Designing a minibinder for the Obg domain of GTPase Obg 1

How can a small protein grip a site made mostly of loops? On the Obg domain of GTPase Obg 1 from Anaplasma marginale, a binder has to cover aromatic and aliphatic side chains, give exposed backbone groups hydrogen-bond partners, and accommodate the charges nearby.

Target sequence: MSFVDEAKIHVKGGKGGDGCVSFRREKFIEFGGPDGGNGGNGGSVIFIASSAVNTLLYFRYNQHIRAENGKAGSGKGKFGAAGRNRVVEVPVGTQLYDEDGNTLIADLNNIGQQYTVAAGGRGGIGNAQYKSSTNRAPTYFTYGTLGEEHCVLLKLKIV

Starting binder, 63 residues: DEEELDEEMSKVITELPKKLKGKVLFIDVDESEEDRPPFEDENGNIFFYSKKQAYEYGKKELQ

Backbone model:
Amino acid sequence: MSFVDEAKIHVKGGKGGDGCVSFRREKFIEFGGPDGGNGGNGGSVIFIASSAVNTLLYFRYNQHIRAENGKAGSGKGKFGAAGRNRVVEVPVGTQLYDEDGNTLIADLNNIGQQYTVAAGGRGGIGNAQYKSSTNRAPTYFTYGTLGEEHCVLLKLKIV
Amino acid sequence: DEEELDEEMSKVITELPKKLKGKVLFIDVDESEEDRPPFEDENGNIFFYSKKQAYEYGKKELQ
Repeated sequence: MSFVDEAKIHVKGGKGGDGCVSFRREKFIEFGGPDGGNGGNGGSVIFIASSAVNTLLYFRYNQHIRAENGKAGSGKGKFGAAGRNRVVEVPVGTQLYDEDGNTLIADLNNIGQQYTVAAGGRGGIGNAQYKSSTNRAPTYFTYGTLGEEHCVLLKLKIV
Repeated sequence: DEEELDEEMSKVITELPKKLKGKVLFIDVDESEEDRPPFEDENGNIFFYSKKQAYEYGKKELQ
């Protein structure tokens, strides 16, 4: 059994899904109203302090931690599903530092304490949400944004 | 490769709204119409016809 008390890792939140451009298909109408849904938000990378874990060994074999991307929007006003969060247990007493180890970002001292290490990106806006009195059939949308990306140094405080 | 370029494009495009009065918006058109010039409306929104077009615009603005 190996004990690991320090690890450098790369964490990346999921990308937001893109918005959709779509129009309802209606009998006797060339174009129905806009019904493109928004994309879903990307998932976040979340650490949770746990008494069930007492080493950073997991991070020797898992140096790239990524949450799930959000899904694109669809027609019929259907929003894309949000990406699942990536929840990783760490030992109580785990500290997160910037890449250089100079700045303490978070100190997970309590069982169940959570910290979002990399937030997911925002889902894009579909054309349905852009409908207005001056443009009842918009053909425009936004793309989803990238999630946060960080390189962090983990240290396990041993008392 | 393609994934690295897509990420670079997305980064540039994401930064554009931070420098604008309005939003960055995309008009869904056929490929034959993607070469139309981008335009700005009275609210400061900028409309693009492709992700590549917005990327090229943003590179000039962000240097």

Structures and outcomes here are all computed, with each change judged by a model's rating of the interface rather than by experiment.

At the start, the binder's first strand runs along the target's loop from Thr139 to Tyr143, while its first helix reaches the target's Lys12 and Leu146. Each step alters the binder and is compared with the template, the best design up to that point.

1. What does Phe26Leu + Ile27Tyr do in the first strand? It is predicted to destabilize the complex greatly, and the model cannot place the variant reliably. In the template, Phe26 pairs its backbone with the target's Phe141 and lies against that ring and Tyr143, while Ile27 only grazes the target's Thr139 and Tyr140. Losing an aromatic ring or crowding its neighbour could each be responsible.

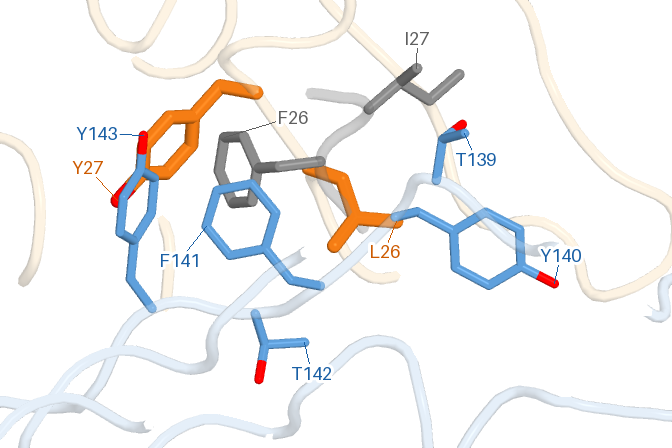
Phe26Leu + Ile27Tyr overlaid on the template's pose beside target Thr139 to Tyr143, with old side chains gray, new ones orange and target residues blue. In every panel, a dashed line is a polar contact in that particular model; a bond that most other predictions lack is treated as absent in the text.

2. How does Leu25Phe + Asp28Gln + Phe47Tyr fare? Predicted affinity decreases. Phe25 keeps leucine's contacts with the target's Tyr130 and Tyr140 and adds Thr142, and Tyr47, in the third strand, still meets Tyr140. Gln28, in a loop, holds the backbone hydrogen bond to the target's Thr139 and stays against Val21, but loses Phe141. Binder Thr14 gains a hydrogen bond to the backbone of target Leu146, so added contacts need not mean a better design.

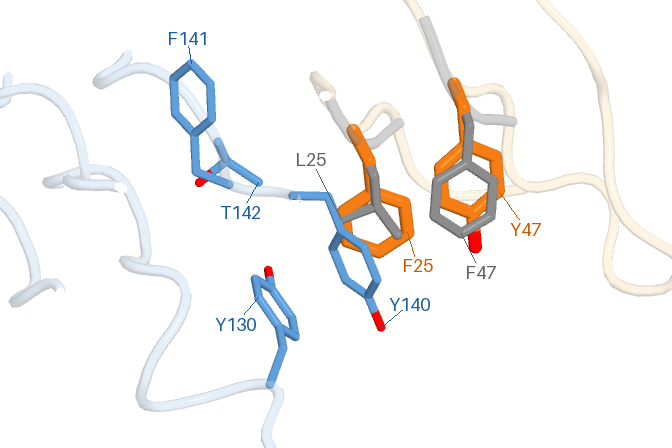
Leu25Phe and Phe47Tyr with target Tyr130, Tyr140, Phe141 and Thr142.

3. What follows from Lys21Asn, in the loop before the first strand? The variant is far inferior by the score, with no dependable binding position. Binder Lys21 has no lasting contact with the target, so the contacts do not explain the result.

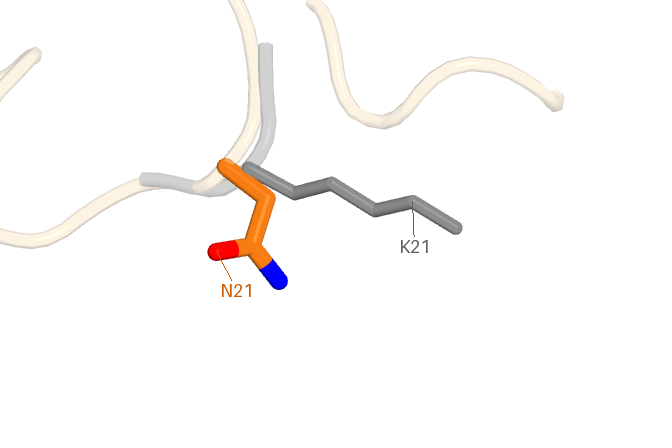
Lys21Asn overlaid on the template's pose, with no target residue near enough to draw.

4. What is the effect of Glu7Met + Asp28Thr? Predicted affinity falls sharply, and the binder's placement becomes uncertain. Glu7, in the first helix, forms a salt bridge with the target's Lys12 that neutral methionine cannot make. Threonine puts a branched side chain where Asp28 meets the target's Val21 and Phe141. Either change may contribute.

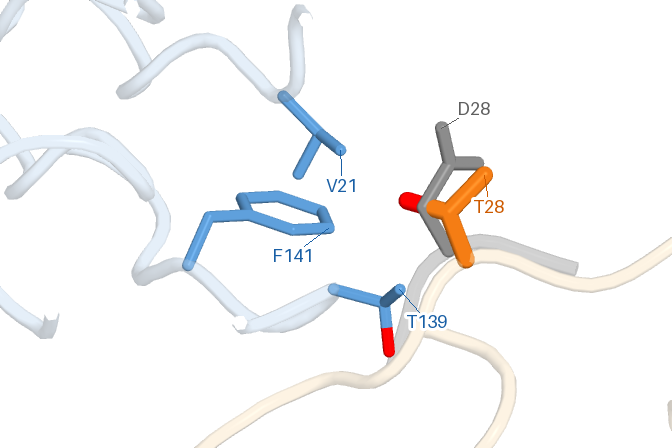
Asp28Thr overlaid on the template's pose, near target Val21, Thr139 and Phe141.

5. Where does Ser10Asn + Lys21Asn + Asp28Lys lead? It is predicted to stabilize the complex and becomes the template. Asn10 rests against the target's Leu146 as serine did, and Asn21 stays clear of the target. Lys28 keeps target Val21 and the backbone bond to Thr139 but gives up Phe141, and binder Thr14 again bonds to the backbone of target Leu146. Step 2 showed similar shifts with the opposite outcome, so they cannot alone explain the gain. Lys21Asn did badly by itself, which suggests that its effect depends on the surrounding sequence.

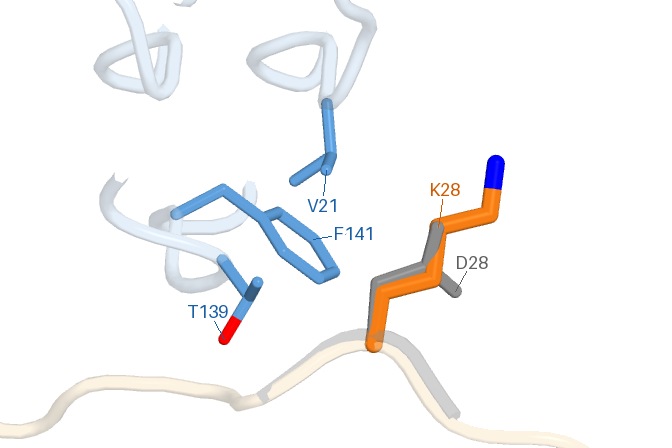
Asp28Lys with target Val21, Thr139 and Phe141.

6. What happens with Glu7Lys + Asn10His + Lys28Arg? The complex is predicted to be much less stable, and no reliable arrangement emerges. Lys7 puts a positive charge where glutamate paired with the target's Lys12, making repulsion plausible. Histidine also adds bulk beside target Leu146, as arginine does beside target Val21, so the cause is not isolated.

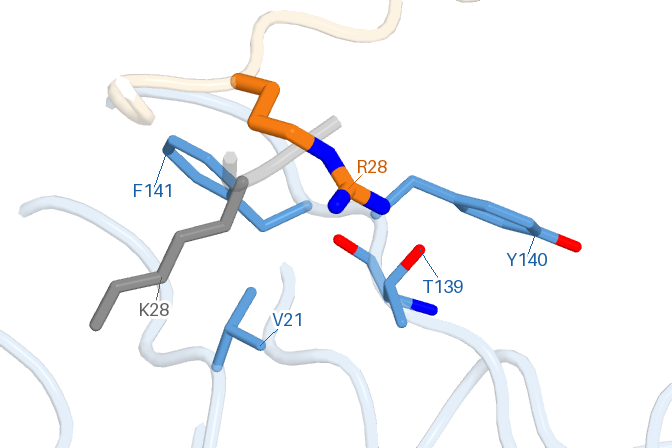
Lys28Arg overlaid on the template's pose, near target Val21, Thr139, Tyr140 and Phe141.

7. How does Lys11Arg + Phe26Met + Ile27Leu compare? It is inferior by the score. Arg11, in the first helix, touches the target's Leu146 as lysine did. Met26 preserves the backbone pairing and the contacts with target Phe141 and Tyr143, and Leu27 sits more firmly against target Tyr140. Flexible methionine may fit those rings less well than flat phenylalanine, though the contacts show no clear loss.

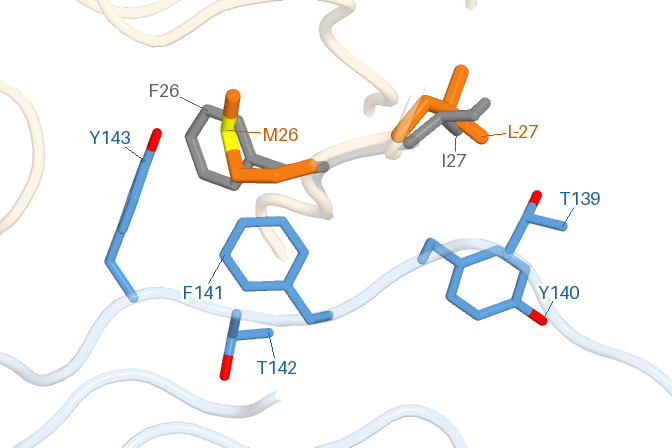
Phe26Met + Ile27Leu beside target Thr139 to Tyr143.

8. What comes of Leu25Ala + Ile27Thr? A large decrease in affinity is predicted, and the model finds no convincing way to dock the variant. Alanine is probably too short to cover the target's Tyr130 and Tyr140 as Leu25 does. Threonine also makes the strand more polar, which could affect the binder's own fold.

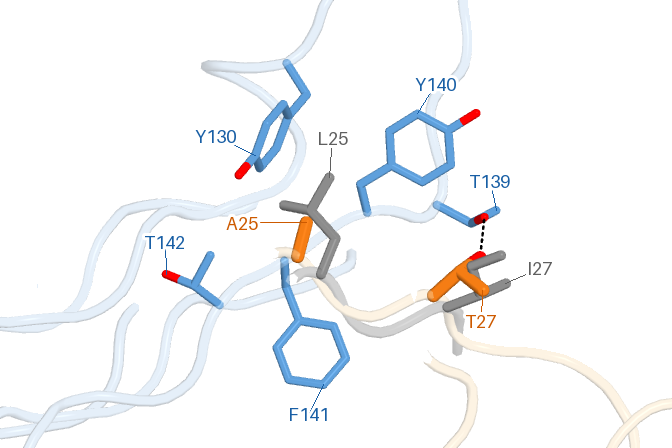
Leu25Ala + Ile27Thr with target Tyr130 and Thr139 to Thr142.

9. What does Asn10Phe + Lys51Leu bring? The pair is predicted to destabilize the complex severely, leaving its geometry unresolved. In the template, Asn10 touches the target's Leu146, and Lys51, in the second helix, lies against the target's Tyr143. A phenyl ring may be too bulky at position 10, and leucine lacks lysine's reach and charge. A hydrophobic neighbour does not necessarily call for a hydrophobic replacement.

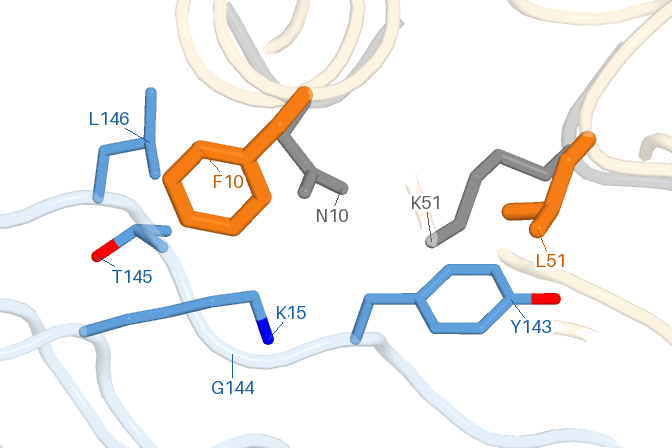
Asn10Phe + Lys51Leu overlaid on the template's pose, with target Lys15 and Tyr143 to Leu146.

10. How does the design respond to Asn10Asp + Ser32Glu? Predicted affinity increases, and both changes enter the template. Asp10 keeps the contact with target Leu146, while loop position 32 makes no persistent contact before or after. The added negative charge may suit the target's nearby Lys15, but no new salt bridge appears, and neither change can be credited alone.

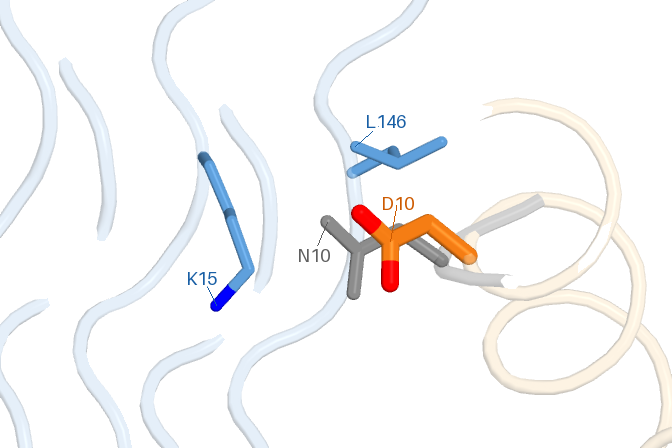
Asn10Asp with target Lys15 and Leu146.

11. What about Pro17Asp, in the first helix? It is superior by the score and is carried forward. Proline has no regular partner on the target, whereas Asp17 forms a salt bridge with the target's Arg122 and touches Thr145. This lone change owns the gain, probably through the charge pair, although removing a proline may also ease the helix.

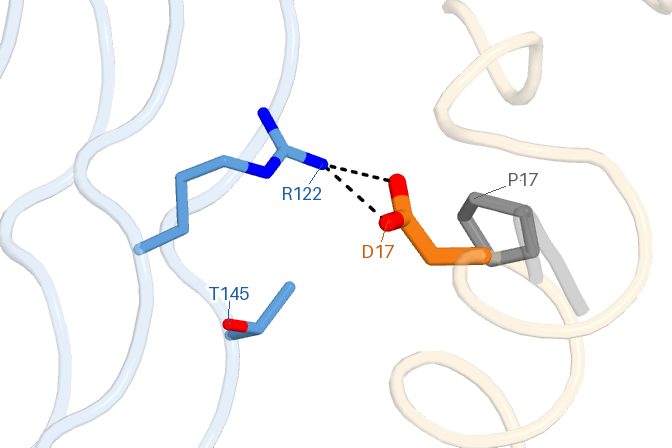
Pro17Asp with target Arg122 and Thr145.

12. What results from Leu25Phe + Phe26Leu? Predicted affinity drops steeply, and the binder has no trustworthy position. The swap moves the ring from the position facing target Phe141 and Tyr143 to the one facing target Tyr130 and Tyr140. Neighbouring side chains on a strand point in opposite directions, so the same composition can present a very different shape.

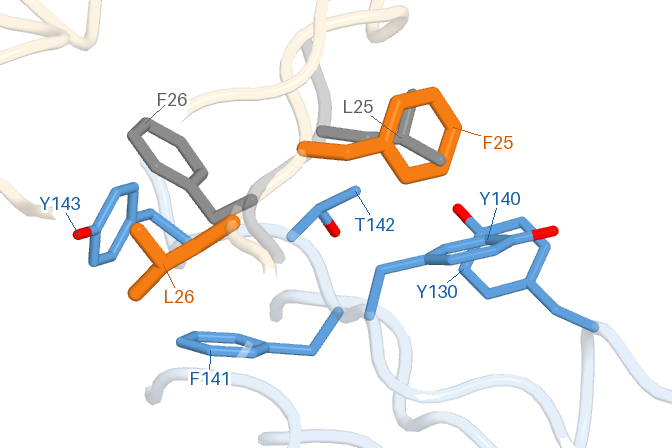
Leu25Phe + Phe26Leu with target Tyr130 and Tyr140 to Tyr143.

13. How does Gly22Asp + Leu25Val + Phe47Tyr turn out? It is about level by the score, so the template stays. Loop residue Gly22 only brushes the target's Arg122 and Thr142, while Asp22 forms a salt bridge with Arg122. Val25 still meets target Tyr130 and Tyr140, and Tyr47 still meets Tyr140. Binder Ile27 settles against that same ring and Lys28 gains a backbone hydrogen bond to target Thr139, but Asp17 loses target Thr145. Gains and losses may cancel, or a second acid may offer Arg122 little.

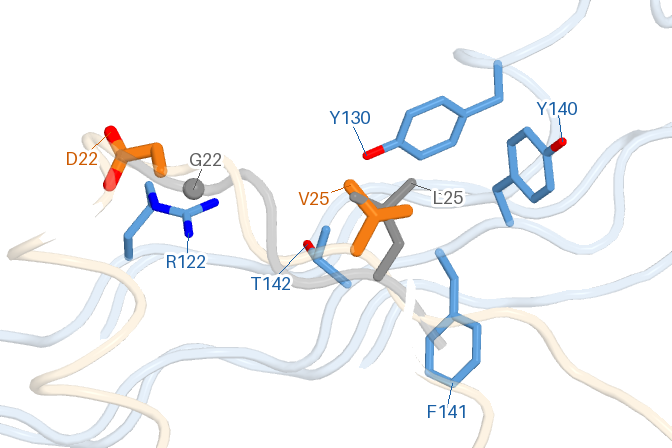
Gly22Asp and Leu25Val with target Arg122, Tyr130, Tyr140, Phe141 and Thr142.

14. What does Val24Ile + Phe26Leu do to the strand? It is far inferior by the score. Ile24, like valine, only skims the target's Thr142, and Leu26 retains the backbone pairing and the contacts with target Phe141 and Tyr143. The partners are unchanged, so they do not account for the drop. With steps 1 and 12, however, the result suggests that leucine is a poor stand-in for the ring.

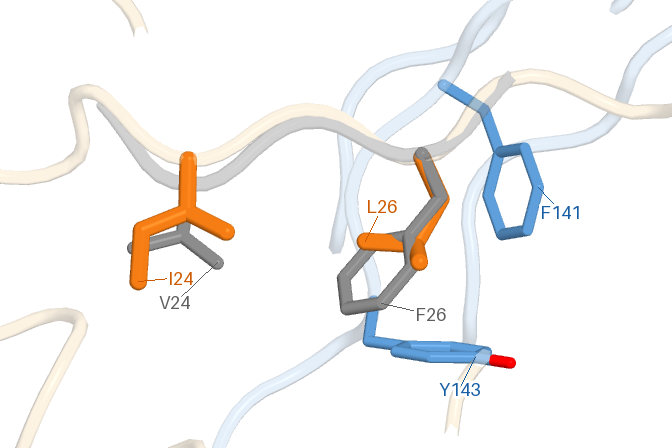
Val24Ile + Phe26Leu with target Phe141 and Tyr143.

15. What is the outcome of Leu25Phe + Phe47Leu? The complex is predicted to be strongly destabilized. Phe25 touches the target's Tyr130 and Thr142 but loses Tyr140, which Leu47 now meets with a smaller side chain. Binder Ile27 gains contact with target Tyr140, and Lys28 a backbone hydrogen bond to target Thr139, without rescuing the design. A poorer fit around Tyr140 is a reasonable inference.

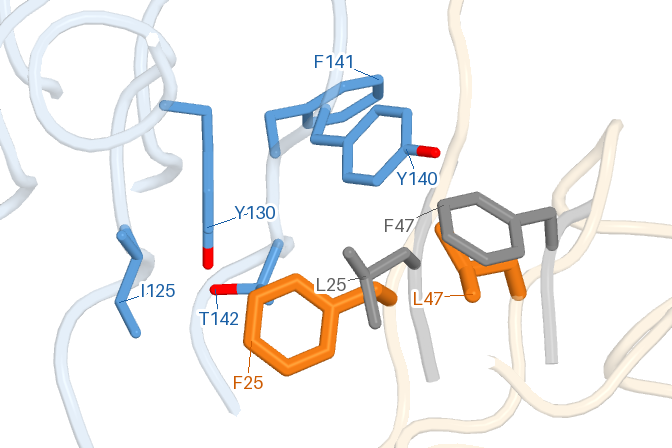
Leu25Phe + Phe47Leu with target Ile125, Tyr130, Tyr140, Phe141 and Thr142.

16. How does Phe26Leu + Lys28Phe + Phe47Leu perform? Predicted affinity decreases greatly, and the model cannot settle on a placement. The changes remove the rings that face the target's Phe141, Tyr143 and Tyr140, and add one where Lys28 meets target Val21. The new ring apparently cannot make up for the others and may itself fit poorly.

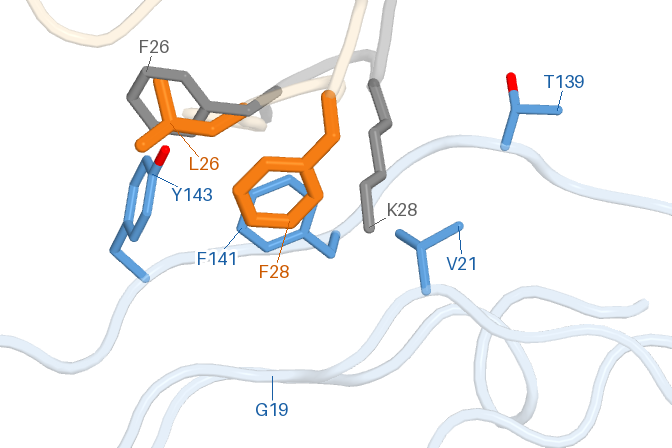
Phe26Leu and Lys28Phe overlaid on the template's pose, with target Gly19, Val21, Thr139, Phe141 and Tyr143.

The best design is the template from step 11, which carries Ser10Asp + Pro17Asp + Lys21Asn + Asp28Lys + Ser32Glu relative to the start. It is far superior to the starting binder by the score, and its interface is predicted with confidence.

Final binder: DEEELDEEMDKVITELDKKLNGKVLFIKVDEEEEDRPPFEDENGNIFFYSKKQAYEYGKKELQ

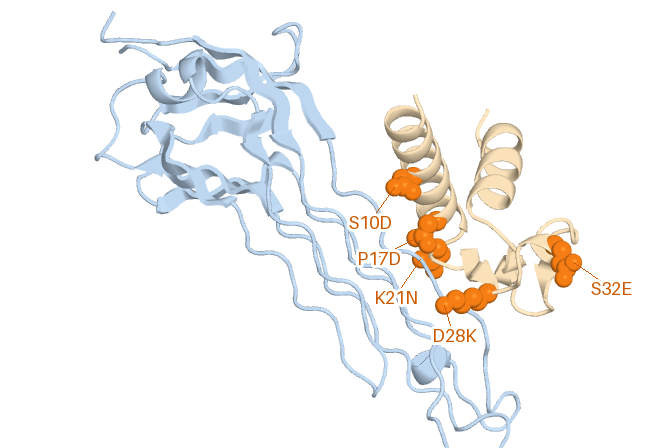
The whole final complex, with the target pale blue, the binder pale orange and side chains that differ from the start as orange spheres.

What does this target want from a binder? The predictions favor a strand whose backbone pairs with the target's Phe141 and Thr139, through binder positions 26 and 28. They favor phenylalanine at 26, against target Phe141 and Tyr143, and a medium aliphatic side chain at 25, against target Tyr130 and Tyr140. Leucine serves there, and valine appears tolerated. An aromatic ring at 47 covers target Tyr140, while lysines at 28 and 51 lie against target Val21 and Tyr143, respectively.

Along the first helix, the predictions favor polar residues. Aspartate at 17, pairing with target Arg122, has the clearest support. Binder Asp10, Lys11 and Thr14 surround target Leu146, with Lys11 also forming a salt bridge to target Glu149, and Thr14 touching Thr145 and bonding to the Leu146 backbone.

The predictions disfavor leucine or methionine at 26, alanine or phenylalanine at 25, leucine at 47 or 51, and bulky rings at 10. They also caution against replacing Glu7, even though its salt bridge is not among the final contacts. All of these warnings come from combined changes, so they point to likely liabilities without isolating any of them.